User: The target is a transglycosylase SLT domain-containing protein from Candidatus Atribacteria bacterium RBG_16_35_8, possibly a single domain of it: MIFNYLQDNYPLEELPLELWEHLYPAYFEDMIREYALKYEIDPLLALAMIREESRFNAWNESVAGARGLMQIIFSTGEWIAQKLNFEDFNDEMLFSPEVNINLGCWYINYLKERFSNDLILIISGYNAGPGTTSKWLEQYDRSDLDNFVENIPYSETREHIKKVIKSYQMYKRLAQVLSKG

The starting binder is a nanobody, numbered sequentially along its chain: QVQLQESGGGLVQAGGSLRLSCAASGRTFSRLTMGWFRQAPGKEREFVAAVSRSGLIRYYADSVKGRFTISRDNAKNTVFLQMNSLKPEDTAVYYCAGSKLYAVELTPSKYDYWGKGTQVTVSS

Co-folded model of the target and the binder:
Amino acid sequence: MIFNYLQDNYPLEELPLELWEHLYPAYFEDMIREYALKYEIDPLLALAMIREESRFNAWNESVAGARGLMQIIFSTGEWIAQKLNFEDFNDEMLFSPEVNINLGCWYINYLKERFSNDLILIISGYNAGPGTTSKWLEQYDRSDLDNFVENIPYSETREHIKKVIKSYQMYKRLAQVLSKG
Amino acid sequence: QVQLQESGGGLVQAGGSLRLSCAASGRTFSRLTMGWFRQAPGKEREFVAAVSRSGLIRYYADSVKGRFTISRDNAKNTVFLQMNSLKPEDTAVYYCAGSKLYAVELTPSKYDYWGKGTQVTVSS
């Protein structure tokens, strides 16, 4: 199931570089790469998360109060800031790309450690929370990834997982194209 | 090339305050993460405080939390260290440092540019 959403009807290797950069932008690339590497996560995953969470709109705010590039709610941001010894954190700082990427990349690594680097569970934990994701693991057979994702009760979380994985695969393909240059 | 010059050091009584400044030459100051380090006689250089390019992300050594404040003015190419409630154990040469990295770093090896240092002496 999830691999059907990753398929692309258009061969990206044949696209002009300008169109690639429009469809899969890399705004803040140096900052994202440095924070991702600092917290031992794949920078391309962080890029994909930002694309799907905010489309690189640092001013984005959801009805649930999620803010900035990686759509962090204040209670989560406050908890992460405490773990990082980040002094004087406040909720308006979540609109800063520096603050948002720092906290978000740390959180992805936290989820990576908790879920043994399983990409689907990391994304699920990011969107729905790690406690909720753990409850779903008790109810559904994770060894069949298609069955697990399709049985997630939150349609938002199901769709978000599929979109992030697609974006992540496209960023990986773009990186391969650019390295062969 | 960036050159860093500290100022504002001196002798102060315990419980007093000092404000250190670090002026940067060149056009790249706003692209640097900035830090303060210190070295007491016979000790290794230790982290004091650091601040991100925007000034929003700030870290402090446990020994100075609540007493010291790092800040920066990118328009004036200057980073500051406000030191309050000074103690004799704060006596050291204080160094301003700059890093090309976006991420705020706490170790000296991650910093590319260093000032010559300014002496701070806290008497009891």

How does it sit on the target?

Expert: The structures and binding effects here are computed estimates that only experiments could confirm. In CDR2, the binder's S52, R53 and S54 hydrogen-bond to target E98. Binder L56 lies against target V99, I57 against F86, E98, V99 and N102, and R58 forms a salt bridge with D88. Binder Y59 touches target N85, while framework residues Y60 and K65 meet E87.

CDR3 runs along a helical surface, with binder L101 and Y102 against target E34, the backbones of Y102 and A103 hydrogen-bonding to E34, and the backbone of V104 to K38.

User: What does Y102L do to the binder?

Expert: It underperforms the starting design in silico. The CDR3 tyrosine rests against target D30, M31 and E34, and with leucine there is no reliable pose. Losing the broad ring may matter, but there are no new contacts to confirm that.

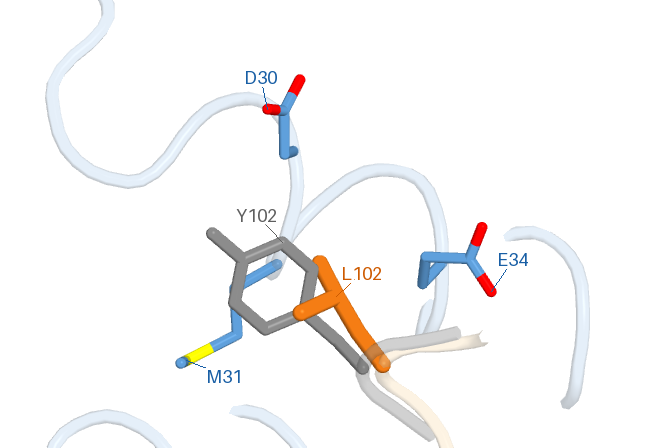
Y102L beside target D30, M31 and E34, with the old side chain gray, the new one orange and target residues blue. The close-ups each come from a single predicted structure, whose polar contacts are dashed; a bond that most other predictions lack is treated as absent in the text.

User: What about S52R, in CDR2?

Expert: This substitution is predicted to destabilize the complex severely. Serine hydrogen-bonds to target E98, whereas the mutant cannot be placed with confidence. Arginine could in principle pair with a glutamate, but it is probably too long for a spot that serine already reaches.

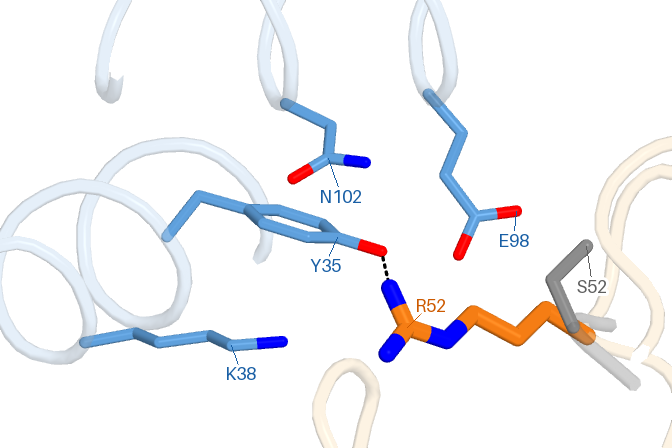
S52R with target Y35, K38, E98 and N102.

User: How does A103V compare?

Expert: It scores above the starting design and becomes the baseline. Alanine in this CDR3 position touches target Y35. Valine keeps that contact and the backbone hydrogen bond to E34, and also nestles against E34 and K38. Its extra methyl groups plausibly fill space beside the ring and the aliphatic stems of the charged residues.

Elsewhere, binder S52 gains packing against target E98 and L56 reaches M93, while Y59 leaves N85 and V104 loses its backbone bond to K38.

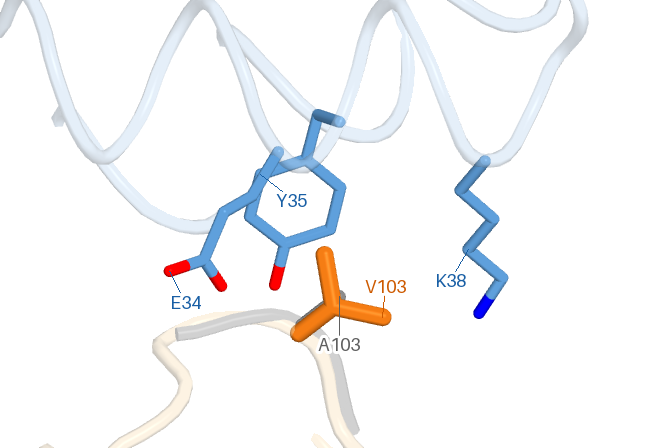
A103V with target E34, Y35 and K38.

User: And S54N on that baseline?

Expert: The mutant falls far below it in silico. Binder S54 holds target E98 through both backbone and side chain, and asparagine yields no dependable pose. An amide can donate hydrogen bonds too, but its greater reach may not suit this geometry.

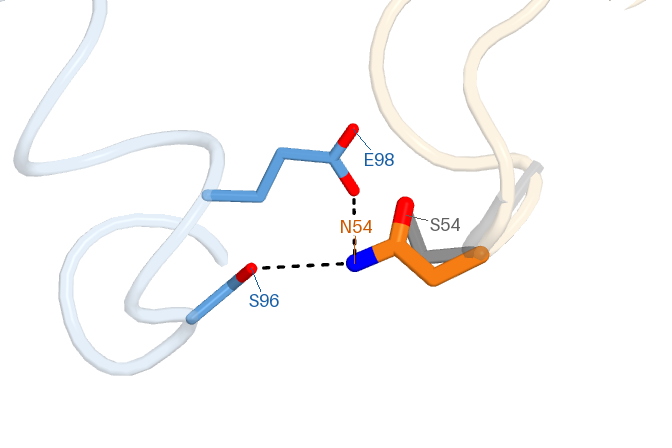
S54N with target S96 and E98.

User: What happens with V104I?

Expert: It is predicted to stabilize the complex and is carried forward, making the baseline A103V+V104I. The contacts do not explain the gain. Valine only grazes target Y35 and K38, isoleucine has no persistent target contact, and binder S52 loses its packing against E98. An effect on the shape of CDR3 is possible, but speculative.

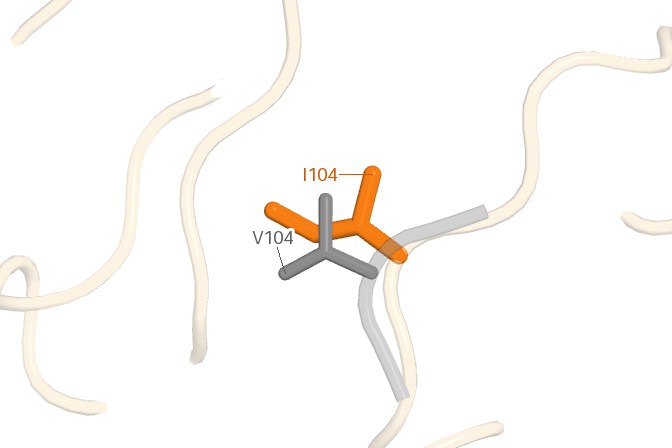
V104I, with no target residue close enough to be drawn.

User: How does Y102F fare?

Expert: It scores below the baseline. Like tyrosine, phenylalanine lies against target D30, M31 and E34 and makes the backbone bond to E34, so the contacts offer no explanation. The missing hydroxyl may suit this acidic, partly polar surface, though it has no identified bonding partner.

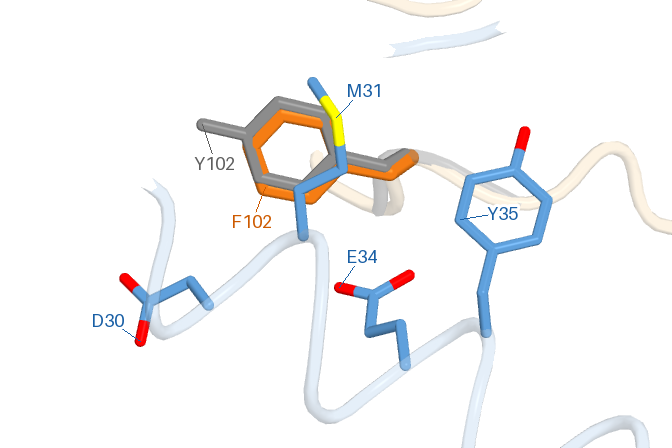
Y102F with target D30, M31, E34 and Y35.

User: What is the effect of I57E?

Expert: It underperforms badly in silico. In the baseline, this CDR2 isoleucine sits against target F86, E98 and N102. Glutamate touches F86 and V99 and hydrogen-bonds to N102, but binder R53 loses its backbone bond to E98. The new bond probably cannot repay the cost of placing a negative charge among hydrophobic residues and near E98.

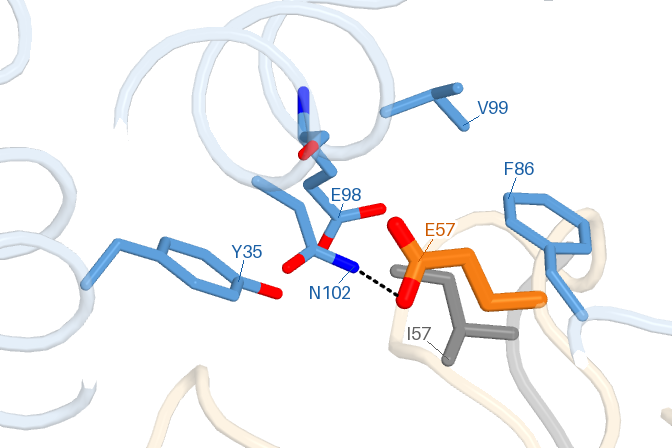
I57E with target Y35, F86, E98, V99 and N102.

User: And S54R?

Expert: Arginine here is predicted to destabilize the complex greatly. Serine's close hydrogen bonding to target E98 gives way to an uncertain pose. As with asparagine, the likely problem is fit, which a complementary charge does not appear to rescue.

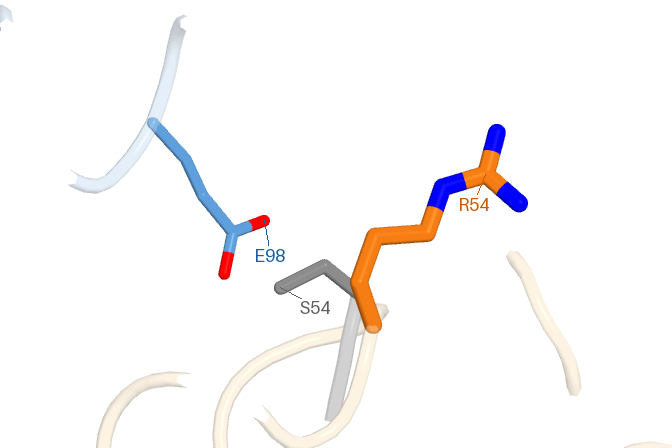
S54R with target E98.

User: What does L56I do?

Expert: It scores far below the baseline. Both isomers touch target M93 and V99, but in the mutant, binder I57 loses contact with target N102 and R58 loses its salt bridge to D88. Branching next to the backbone may shift this stretch of CDR2 and disturb its neighbors.

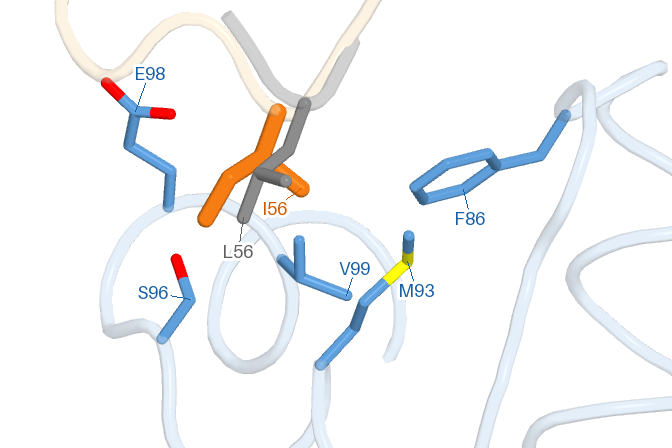
L56I with target F86, M93, S96, E98 and V99.

User: And L56Y at the same position?

Expert: It scores about level with the baseline, so leucine stays. Tyrosine keeps the contacts with target M93 and V99 and adds S96, to no clear benefit. There seems to be room for a larger residue, and tyrosine, like leucine, lacks isoleucine's early branch.

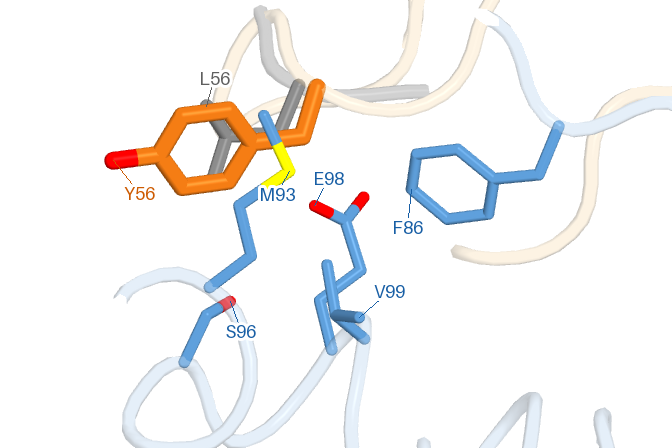
L56Y with target F86, M93, S96, E98 and V99.

User: What about Y102V?

Expert: This mutant underperforms in silico. Valine preserves tyrosine's contacts with target D30, M31 and E34, including the backbone bond. Binder R53 gains a salt bridge to D30, but L101 comes away from E34. The smaller side chain may cover this surface less well, and the new ion pair does not appear to compensate.

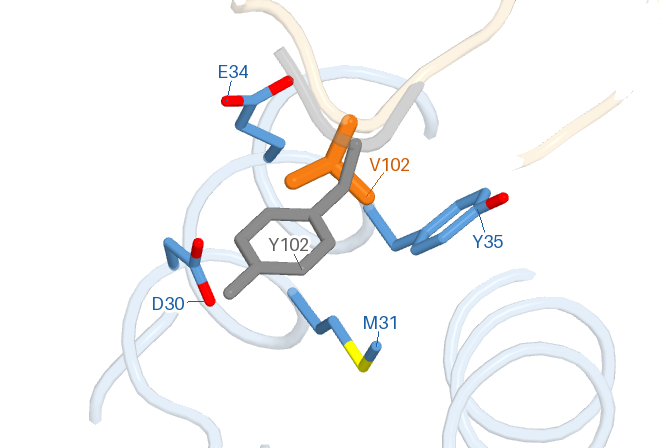
Y102V with target D30, M31, E34 and Y35.

User: How does S52K compare?

Expert: It scores far below the baseline. Serine hydrogen-bonds to target E98, while lysine leaves the binder without a trustworthy pose. Together with arginine, this suggests that long, positive side chains do not fit here, despite the nearby acid.

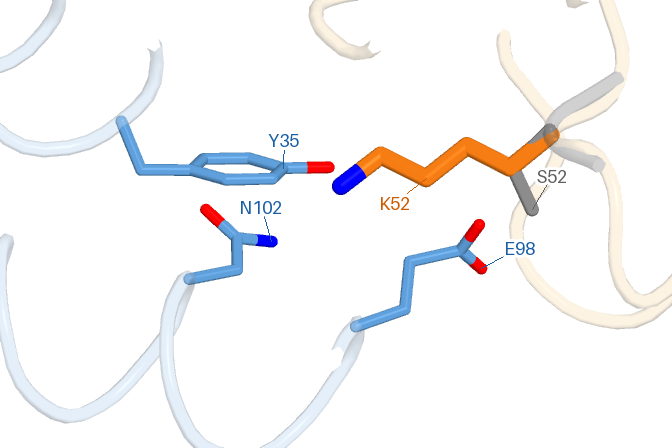
S52K laid onto the earlier design's pose, with target Y35, E98 and N102.

User: What happens with V103E?

Expert: The prediction is a strongly destabilized complex. Valine fits against target E34, Y35 and K38, and glutamate gives no reliable placement. Although it might pair with K38, it would also bring a negative charge close to E34 and sacrifice compact hydrophobic packing.

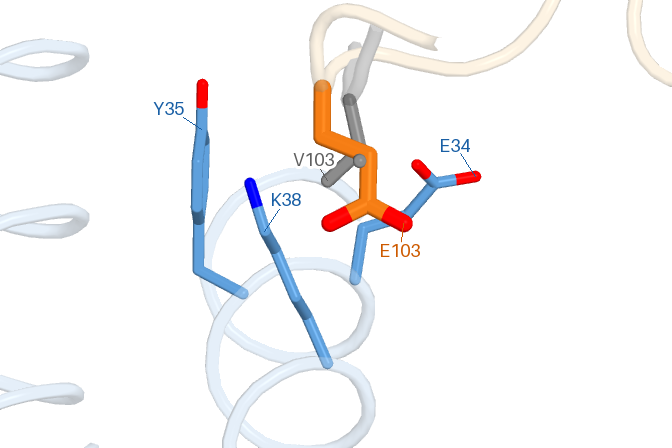
V103E with target E34, Y35 and K38.

User: And Y102S?

Expert: It underperforms by a wide margin in silico. No convincing pose emerges once serine replaces the tyrosine lying across target D30, M31 and E34. The drop is larger than with leucine, phenylalanine or valine, which suggests that nonpolar bulk matters and a hydroxyl alone is not enough.

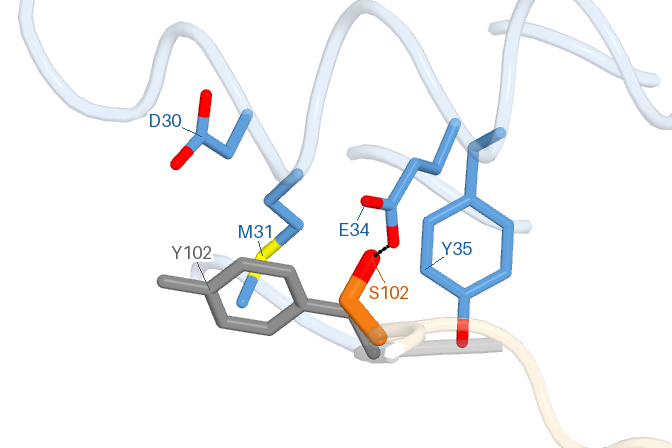
Y102S with target D30, M31, E34 and Y35.

User: What does S54G do?

Expert: It scores far below the baseline. Glycine keeps the backbone bond to target E98 but cannot make serine's side-chain bond, and binder R53 loses its own backbone bond to E98. Smallness alone therefore seems insufficient. The serine hydroxyl probably helps secure the loop, and glycine's flexibility may add to the cost.

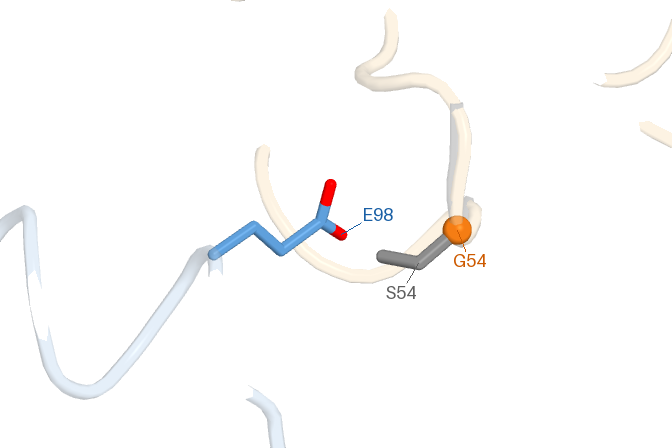
S54G with target E98.

User: How does V103W fare?

Expert: Tryptophan is predicted to destabilize the complex sharply. Valine's contacts with target E34, Y35 and K38 give way to an unresolved binding pose. A space that favors valine over alanine is probably still too shallow for an indole ring.

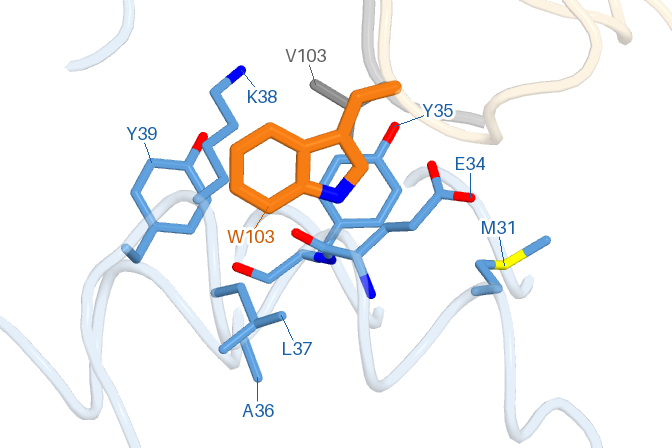
V103W laid onto the earlier design's pose, with target M31, E34, Y35, A36, L37, K38 and Y39.

User: Which design comes out best overall?

Expert: A103V+V104I scores far above the start, with moderate confidence in its predicted interface. Its sequence is: QVQLQESGGGLVQAGGSLRLSCAASGRTFSRLTMGWFRQAPGKEREFVAAVSRSGLIRYYADSVKGRFTISRDNAKNTVFLQMNSLKPEDTAVYYCAGSKLYVIELTPSKYDYWGKGTQVTVSS

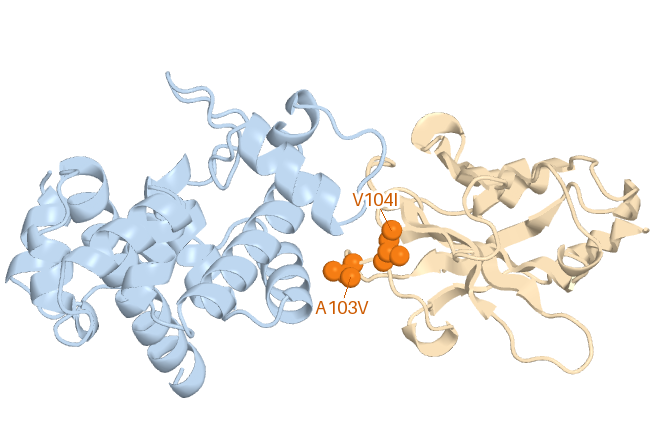
The whole final complex, with the target pale blue, the binder pale orange and the side chains that differ from the start as orange spheres.

User: So what does this target want from a binder?

Expert: The predictions favor a close fit around two target glutamates. At E98, they favor serines at binder positions 52 and 54, supported by the R53 backbone. Next to these, binder I57 supplies a hydrophobic side chain against target F86, and leucine or tyrosine at 56 covers M93 and V99. R58 pairs with target D88, though no substitution tests it directly.

At target E34, the predictions favor CDR3 backbone hydrogen bonds, with tyrosine at binder position 102 across D30 and M31, and a compact valine at 103 against Y35 and K38. Isoleucine is preferred to valine at 104, for reasons the contacts leave open.

They argue against long, positive residues at 52 or 54, asparagine or glycine at 54, isoleucine at 56, glutamate at 57 or 103, tryptophan at 103, and every tested replacement of Y102. On this acidic surface, shape and well-placed hydrogen bonds appear to count for more than added positive charge.